# Mutational analysis of a minibinder against ribonuclease VapC

The target is ribonuclease VapC from Gemmatimonadota: MILVDTSIVIEFARKPTMPVARVVLSRKPAVCGIVLAELYTGVRTDAERTDLEATLRLFGHVPIAEPVWELTGRVSGAMARRGTKIKFQDAAIAATAIHVGLPLWTRDSHFTWVHAEFPELVLFDESDT

The starting design is a 63-residue minibinder: DEEFDDEEEEEIAETLFKMLIKMFKNEEEEGNPDLKAMFETLISIYKNDPKEAIKIFLKYIRQ

A model of the two together, with the target as the first chain:
């Protein structure tokens, strides 16, 4: 199982491809509540919501456990002290991935900086089929 | 400890199939002729036997 961020869900909703479909079937991707909130925040029309909900049927769910919030603050604070402040939402996604021990699948290059500071965050490389 | 059971896998595979053929039809320029022929065949099968089309799709996508 792998954790995904908003960028992956949006990409697949707009332009599904065979390589991405193979990852979905082999790895069973999942979203946390932060990603769900971001996705629904971006919905502007009923058609977009219907497409999003169809896409979300492909994804499992990972709950954000209460201990994740302390780790979120540690990640967010460390990145800010480095001068590479990230969104609080991204810190929560990274902390969730670390806490549950899942690789994170993302198109957002900011997570490579989080990985450098927190090697416990493993980034999923889709070329590693 | 999560594995797809057979019904979950078929449901996910059908969802993936529907999304992929929607993109194939809308873009119409998929540059891979083998992929184009595969989807045309699967769409034809799907019209008469959706479960068989999905089983073939699953075999193809897994290699």
């Amino acid at each position: 199982m792998i954790l995904v961020d908003t960028s992956i869900v949006i990409e697949f909703a707009r332009k599904p491809t065979m390589p991405v479909a193979r990852v979905v079937l082999s790895r069973k991707p999942a979203v946390c509540g932060i990603v769900l909130a971001e996705l629904y925040t971006g919905v502007r029309t009923d058609a977009e919501r219907t497409d999003l909900e169809a896409t979300l049927r492909l994804f499992g769910h990972v709950p954000i456990a209460e201990p994740v919030w302390e780790l979120t603050g540690r990640v967010s604070g460390a990145m800010a002290r480095r001068g590479t402040k990230i969104k609080f939402q991204d810190a929560a996604i990274a902390a969730t991935a670390i806490h549950v021990g899942l690789p994170l699948w993302t198109r957002d290059s900011h997570f490579t900086w989080v990985h450098a500071e927190f090697p416990e965050l493993v980034l999923f490389d889709e070329s590693d089929t | 400890d999560e594995e797809f059971d057979d019904e979950e896998e078929e449901e996910i595979a059908e969802t993936l199939f529907k999304m992929l053929i929607k993109m194939f039809k809308n873009e119409e320029e998929e540059g891979n002729p083998d992929l184009k022929a595969m989807f045309e065949t699967l769409i034809s099968i799907y019209k008469n036997d959706p479960k068989e089309a999905i089983k073939i799709f699953l075999k193809y996508i897994r290699q």

The site is largely helical, with a hydrophobic surface formed by target F12, P16, M18, A21, V24, L25 and L58, bordered by charged residues including K15, R22 and K28. The binder meets it with three helices and an N-terminal loop. All structures and effects on binding described here are inferred by computation, not observed. Each mutant is made from, and compared with, the best design so far, and mutated positions are always the binder's.

## 1. Position 4

The first mutation is F to Y at position 4, a loop residue resting against target L25 and K28. It is predicted to be strongly advantageous and is carried forward. Tyrosine keeps both contacts and adds a hydrogen bond to the target V24 backbone, which probably anchors the loop. Binder I12 also reaches target L58, while binder E2 loses its salt bridge to target K28.

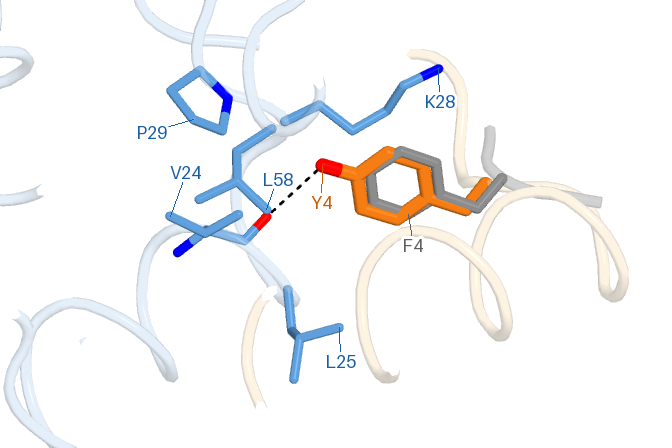
F to Y at position 4 beside target V24, L25 and K28, with the old side chain gray, the new one orange and target residues blue. Dashes in these pictures mark polar contacts in a single prediction; the text follows the consensus of the predictions, so the two can differ.

## 2. Positions 1, 4 and 27

This mutant combines D to V at position 1, Y to R at 4 and E to Q at 27. Only the tyrosine had substantial target contacts. The predicted effect is negative. Arginine hydrogen-bonds to the backbone of target V24 and L25 but no longer packs against L25, suggesting that polar bonds do not replace the ring.

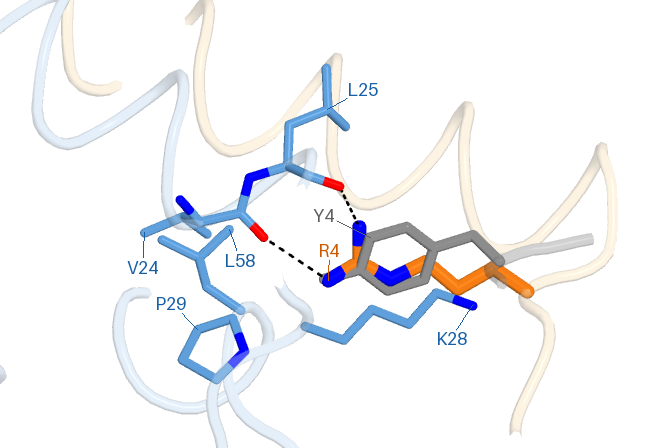
Y to R at position 4 beside target V24, L25 and K28.

## 3. Position 13

A to W at position 13 enlarges a residue that only grazes target L25. A large loss is predicted, and no reliable complex emerges. There is probably too little room for tryptophan.

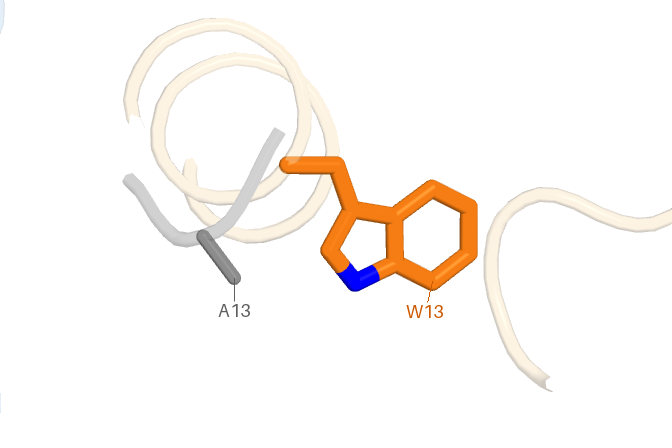
A to W at position 13, superimposed on the earlier pose, with no target residue near enough to draw.

## 4. Positions 16, 22, 60 and 61

The mutations are L to A at position 16, K to L at 22, Y to F at 60 and I to L at 61. Binder L16 and I61 shared target A21 and L25, Y60 touched target M18, and K22 had no steady partner. The combination is predicted to be severely damaging, leaving the binding mode uncertain. Alanine may hollow out the interface's centre.

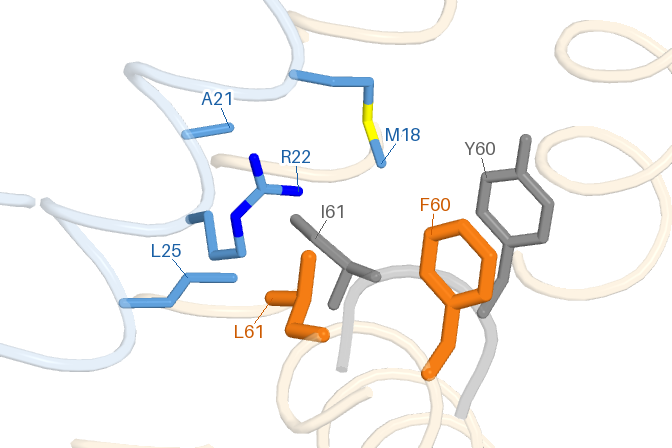
I to L at position 61 and Y to F at 60, near target M18, A21, R22 and L25.

## 5. Position 20

L to M at position 20 replaces a leucine lying against target P16 and T17. The result is a predicted loss. Methionine adds target M18, but binder M19 loses target P16 and binder I61 loses target A21, so it may unsettle the surrounding packing.

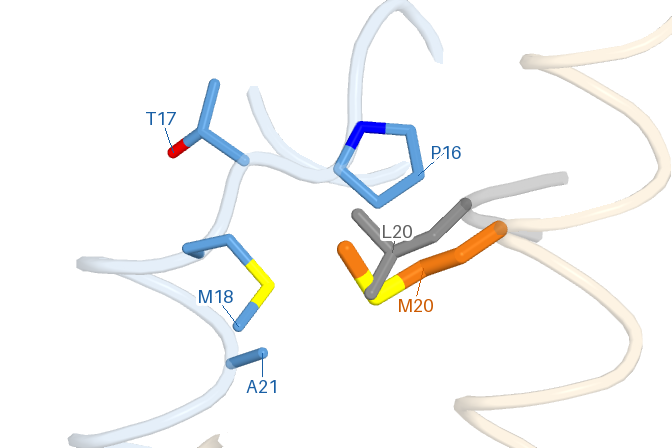
L to M at position 20 beside target P16, T17 and M18.

## 6. Positions 16, 20 and 61

L to V at position 16, L to I at 20 and I to V at 61 alter residues that together covered most of the hydrophobic surface. The mutant is predicted to be damaging. The replacements no longer reach target T17, M18, A21 or V24, and this thinner coverage is the likely cause.

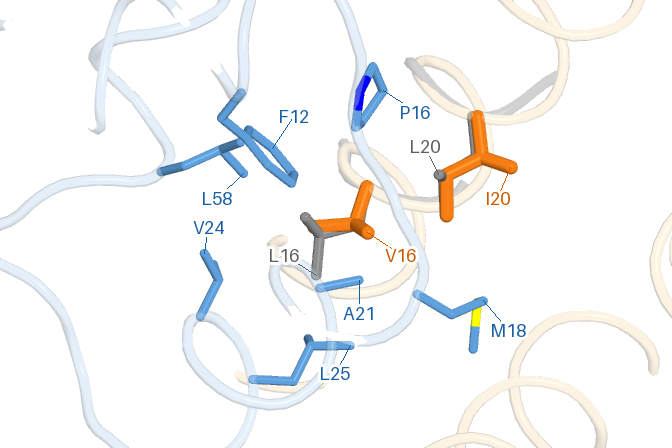
L to V at position 16 and L to I at 20, near target F12, P16, A21 and L25.

## 7. Positions 4, 22 and 23

Y to H at position 4 accompanies K to Y at 22 and M to L at 23. Binder Y4 bonded to target V24, and binder M23 lay against target K15 and P16. The predicted effect is strongly negative. Without a dependable pose, contacts cannot explain why.

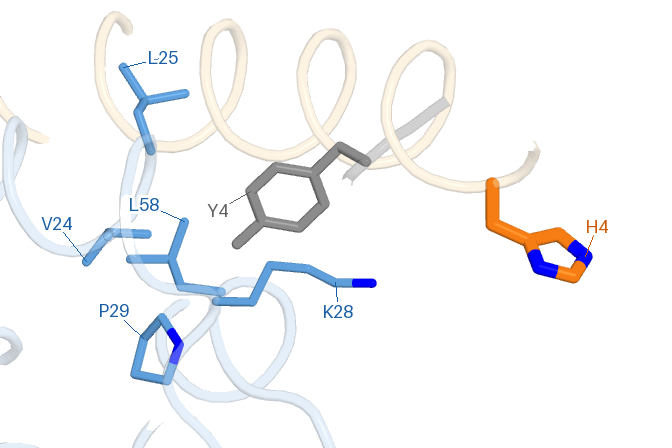
Y to H at position 4, superimposed on the earlier pose beside target V24, L25 and K28.

## 8. Positions 1, 4 and 61

Here D to W at position 1 joins Y to V at 4 and I to W at 61. The tyrosine and isoleucine both touched target L25. The predicted loss is large, with no convincing complex. Removing the loop's ring or crowding position 61 could be responsible.

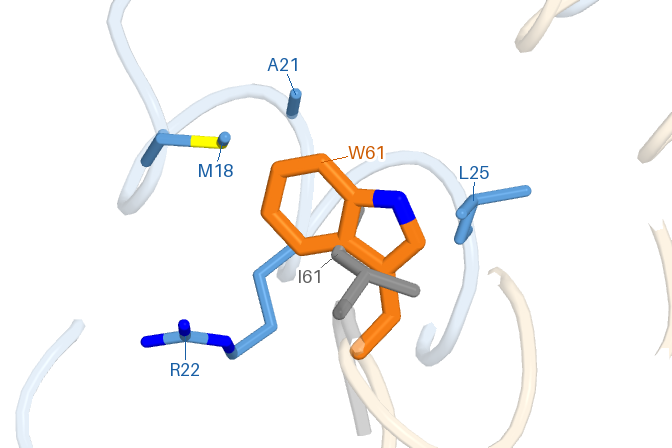
I to W at position 61 beside target M18, A21, R22 and L25.

## 9. Positions 4, 16, 19 and 39

The mutations are Y to I at position 4, L to M at 16, M to L at 19 and F to M at 39. The old residues' partners included target F12, M18, L25 and L58. Together they are predicted to be severely damaging. The binder cannot be placed reliably, suggesting that shape matters as well as hydrophobicity.

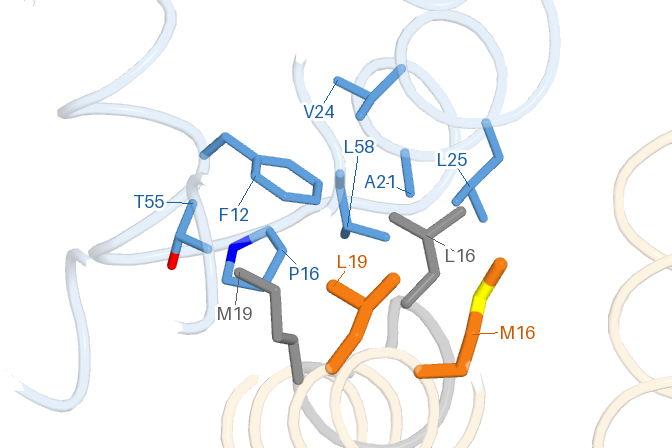
L to M at position 16 and M to L at 19, near target F12, T55 and L58.

## 10. Positions 12, 35 and 58

I to F at position 12, L to V at 35 and L to F at 58 replace partners of target L58, M18 and L25, respectively. A large predicted loss follows, and the pose is unresolved. The added rings may be too bulky.

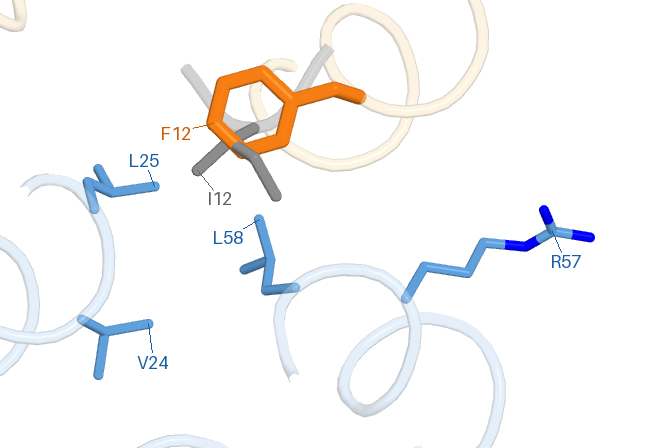
I to F at position 12 beside target V24, L25, R57 and L58.

## 11. Positions 3, 12 and 27

This mutant carries E to Y at position 3, I to Q at 12 and E to A at 27. The glutamates were peripheral, while the isoleucine contacted target L58. The predicted effect is strongly negative, with no trustworthy pose. Polar glutamine may suit that hydrophobic neighbour poorly.

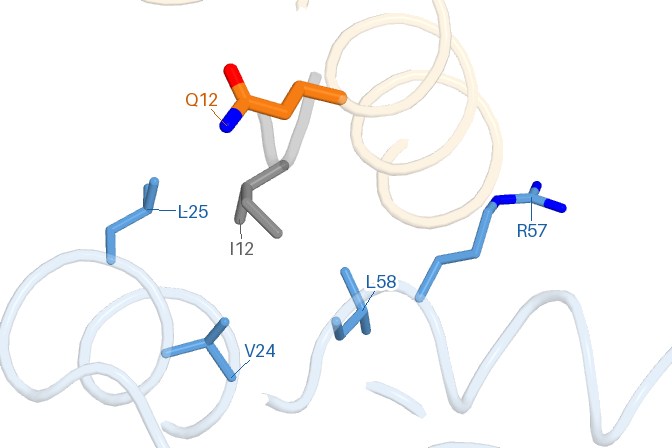
I to Q at position 12, superimposed on the earlier pose near target L25 and L58.

## 12. Position 61

I to H at position 61 replaces a side chain set among target M18, A21, R22 and L25. This alone is predicted to be severely damaging, and no clear binding mode remains. A flat, polar ring probably fits this mostly aliphatic patch badly.

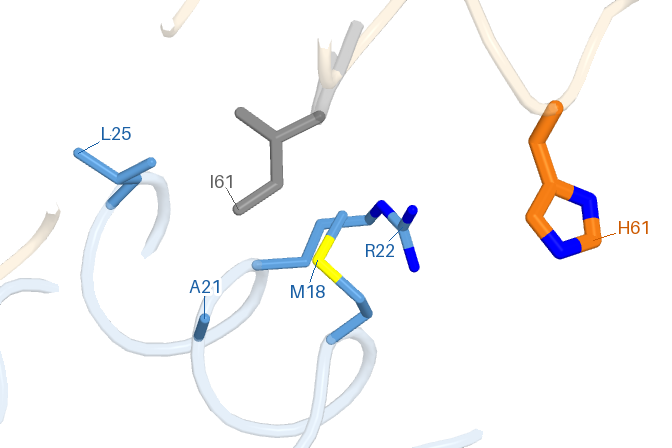
I to H at position 61, superimposed on the earlier pose beside target M18, A21, R22 and L25.

## 13. Positions 20, 23, 26 and 45

The mutations are L to F at position 20, M to Y at 23, N to R at 26 and I to E at 45. The first two residues covered the target loop from K15 to T17, and the others had no steady contact. The predicted effect is positive, and all four are kept. Binder F20 extends to target M18 and A21, binder Y23 retains target K15 and P16, and binder R26 hydrogen-bonds to the target R14 backbone. Broader packing and the new bond may both contribute.

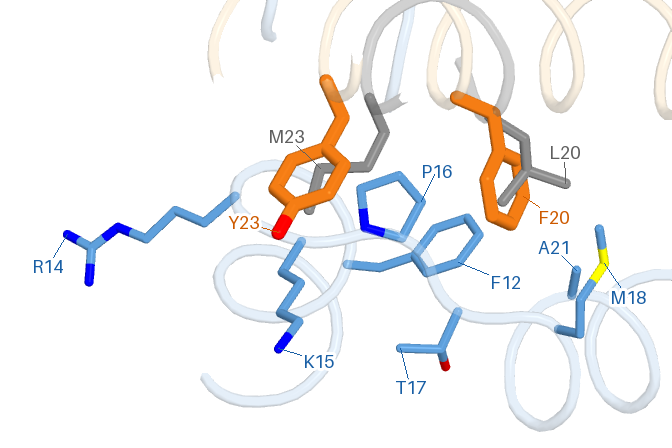
L to F at position 20 and M to Y at 23, beside target K15, P16, T17 and M18.

## 14. Positions 9, 38 and 61

E to Y at position 9 and M to I at 38, both marginal contacts, accompany I to M at 61, which touched target A21, R22 and L25. A loss is predicted. The tyrosine reaches target L25 and the methionine gains target M18, but position 61 stops packing against target R22 and L25, possibly outweighing both additions.

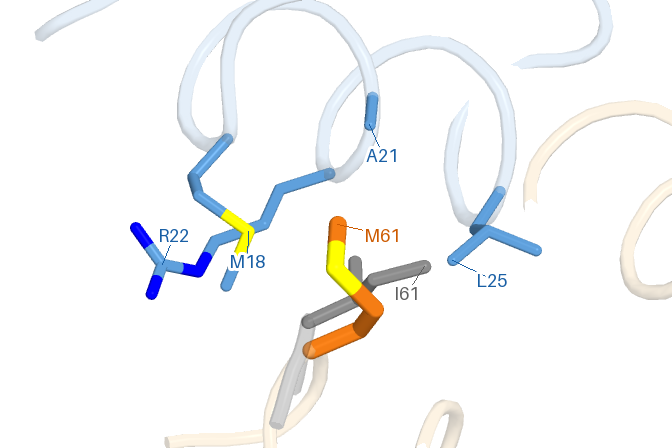
I to M at position 61 beside target M18, A21, R22 and L25.

## 15. Positions 15, 19, 20 and 23

T to E at position 15, M to L at 19, F to V at 20 and Y to K at 23 remodel the helix face that met target F12, L58 and the P16 loop. The predicted loss is large, and the complex is uncertain. Losing two rings and adding charges probably undermines packing.

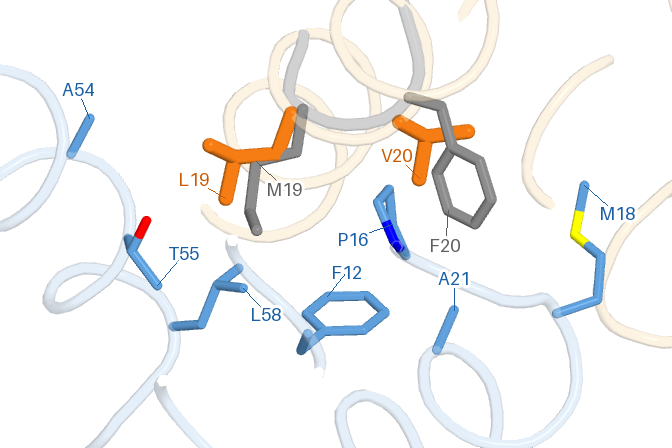
M to L at position 19 and F to V at 20, superimposed on the earlier pose near target F12, P16 and L58.

## 16. Positions 16, 32 and 62

This mutant combines L to I at position 16, N to D at 32 and R to L at 62. The leucine touched target F12, A21, L25 and L58, the arginine skimmed target R22, and the asparagine had no steady partner. It is predicted to be advantageous and becomes the best design so far. Binder I16 gives up target L25, which binder L62 now covers, and binder Y4 loses its hydrogen bond. Replacing a positive charge near target R22 with a hydrophobic contact may explain the gain.

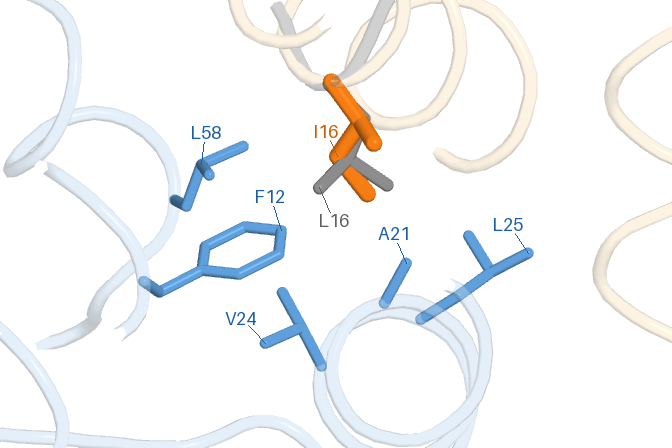
L to I at position 16 beside target F12, A21, V24, L25 and L58.

## 17. Positions 1, 20 and 35

D to N at position 1, F to Y at 20 and L to F at 35 alter a hydrogen-bond partner of target M1 and two residues covering target M18. The predicted effect is strongly negative. The M1 bond disappears, although packing persists and the tyrosine hydrogen-bonds to the backbone of target P16, T17 and M18. These contacts do not explain so large a loss.

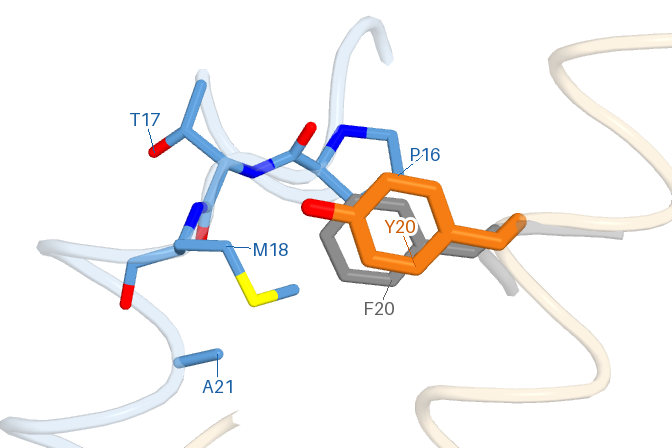
F to Y at position 20 beside target P16, T17 and M18.

## 18. Position 58

L to V at position 58 shortens a side chain resting on target L25. This brings a predicted gain and is retained. Valine keeps that contact while binder I16 reaches target V24, perhaps because the helices can settle closer.

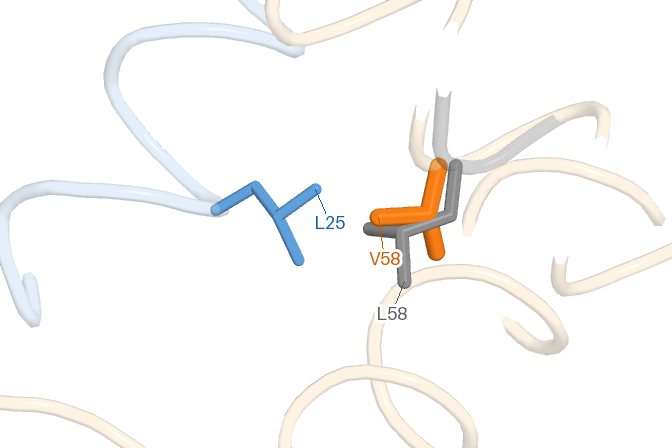
L to V at position 58 beside target L25.

## The final design and what the predictions favor

Mutant 18 is the best overall, with a confidently modelled interface and a large predicted gain over the start. It combines the mutations of mutants 1, 13, 16 and 18: DEEYDDEEEEEIAETIFKMFIKYFKREEEEGDPDLKAMFETLISEYKNDPKEAIKIFVKYILQ

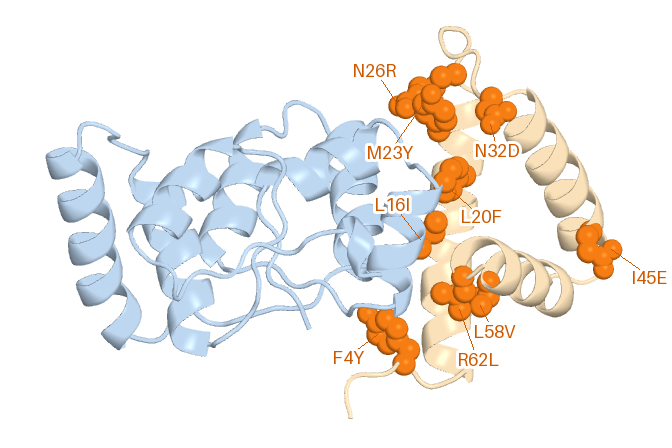
The final complex, with the target pale blue, the binder pale orange and side chains that differ from the start as orange spheres.

The predictions favor closely fitted hydrophobic coverage. Binder I16 and M19 cover target F12 and L58, while binder I61 spans target M18, A21, R22 and L25. Around target L25, tyrosine at position 4 and valine at 58 each have individual support. Phenylalanine at 20, tyrosine at 23 and arginine at 26 along the target's P16 loop are supported only in combination, as are isoleucine at 16 and leucine at 62.

The predictions argue against tryptophan at position 13 and against replacing binder Y4, I12, M19 or I61, or shortening position 16, although most of this evidence comes from combined mutations. Extra hydrogen bonds are no assurance of a predicted gain, and preserving the fit of the nonpolar side chains appears the safer guide.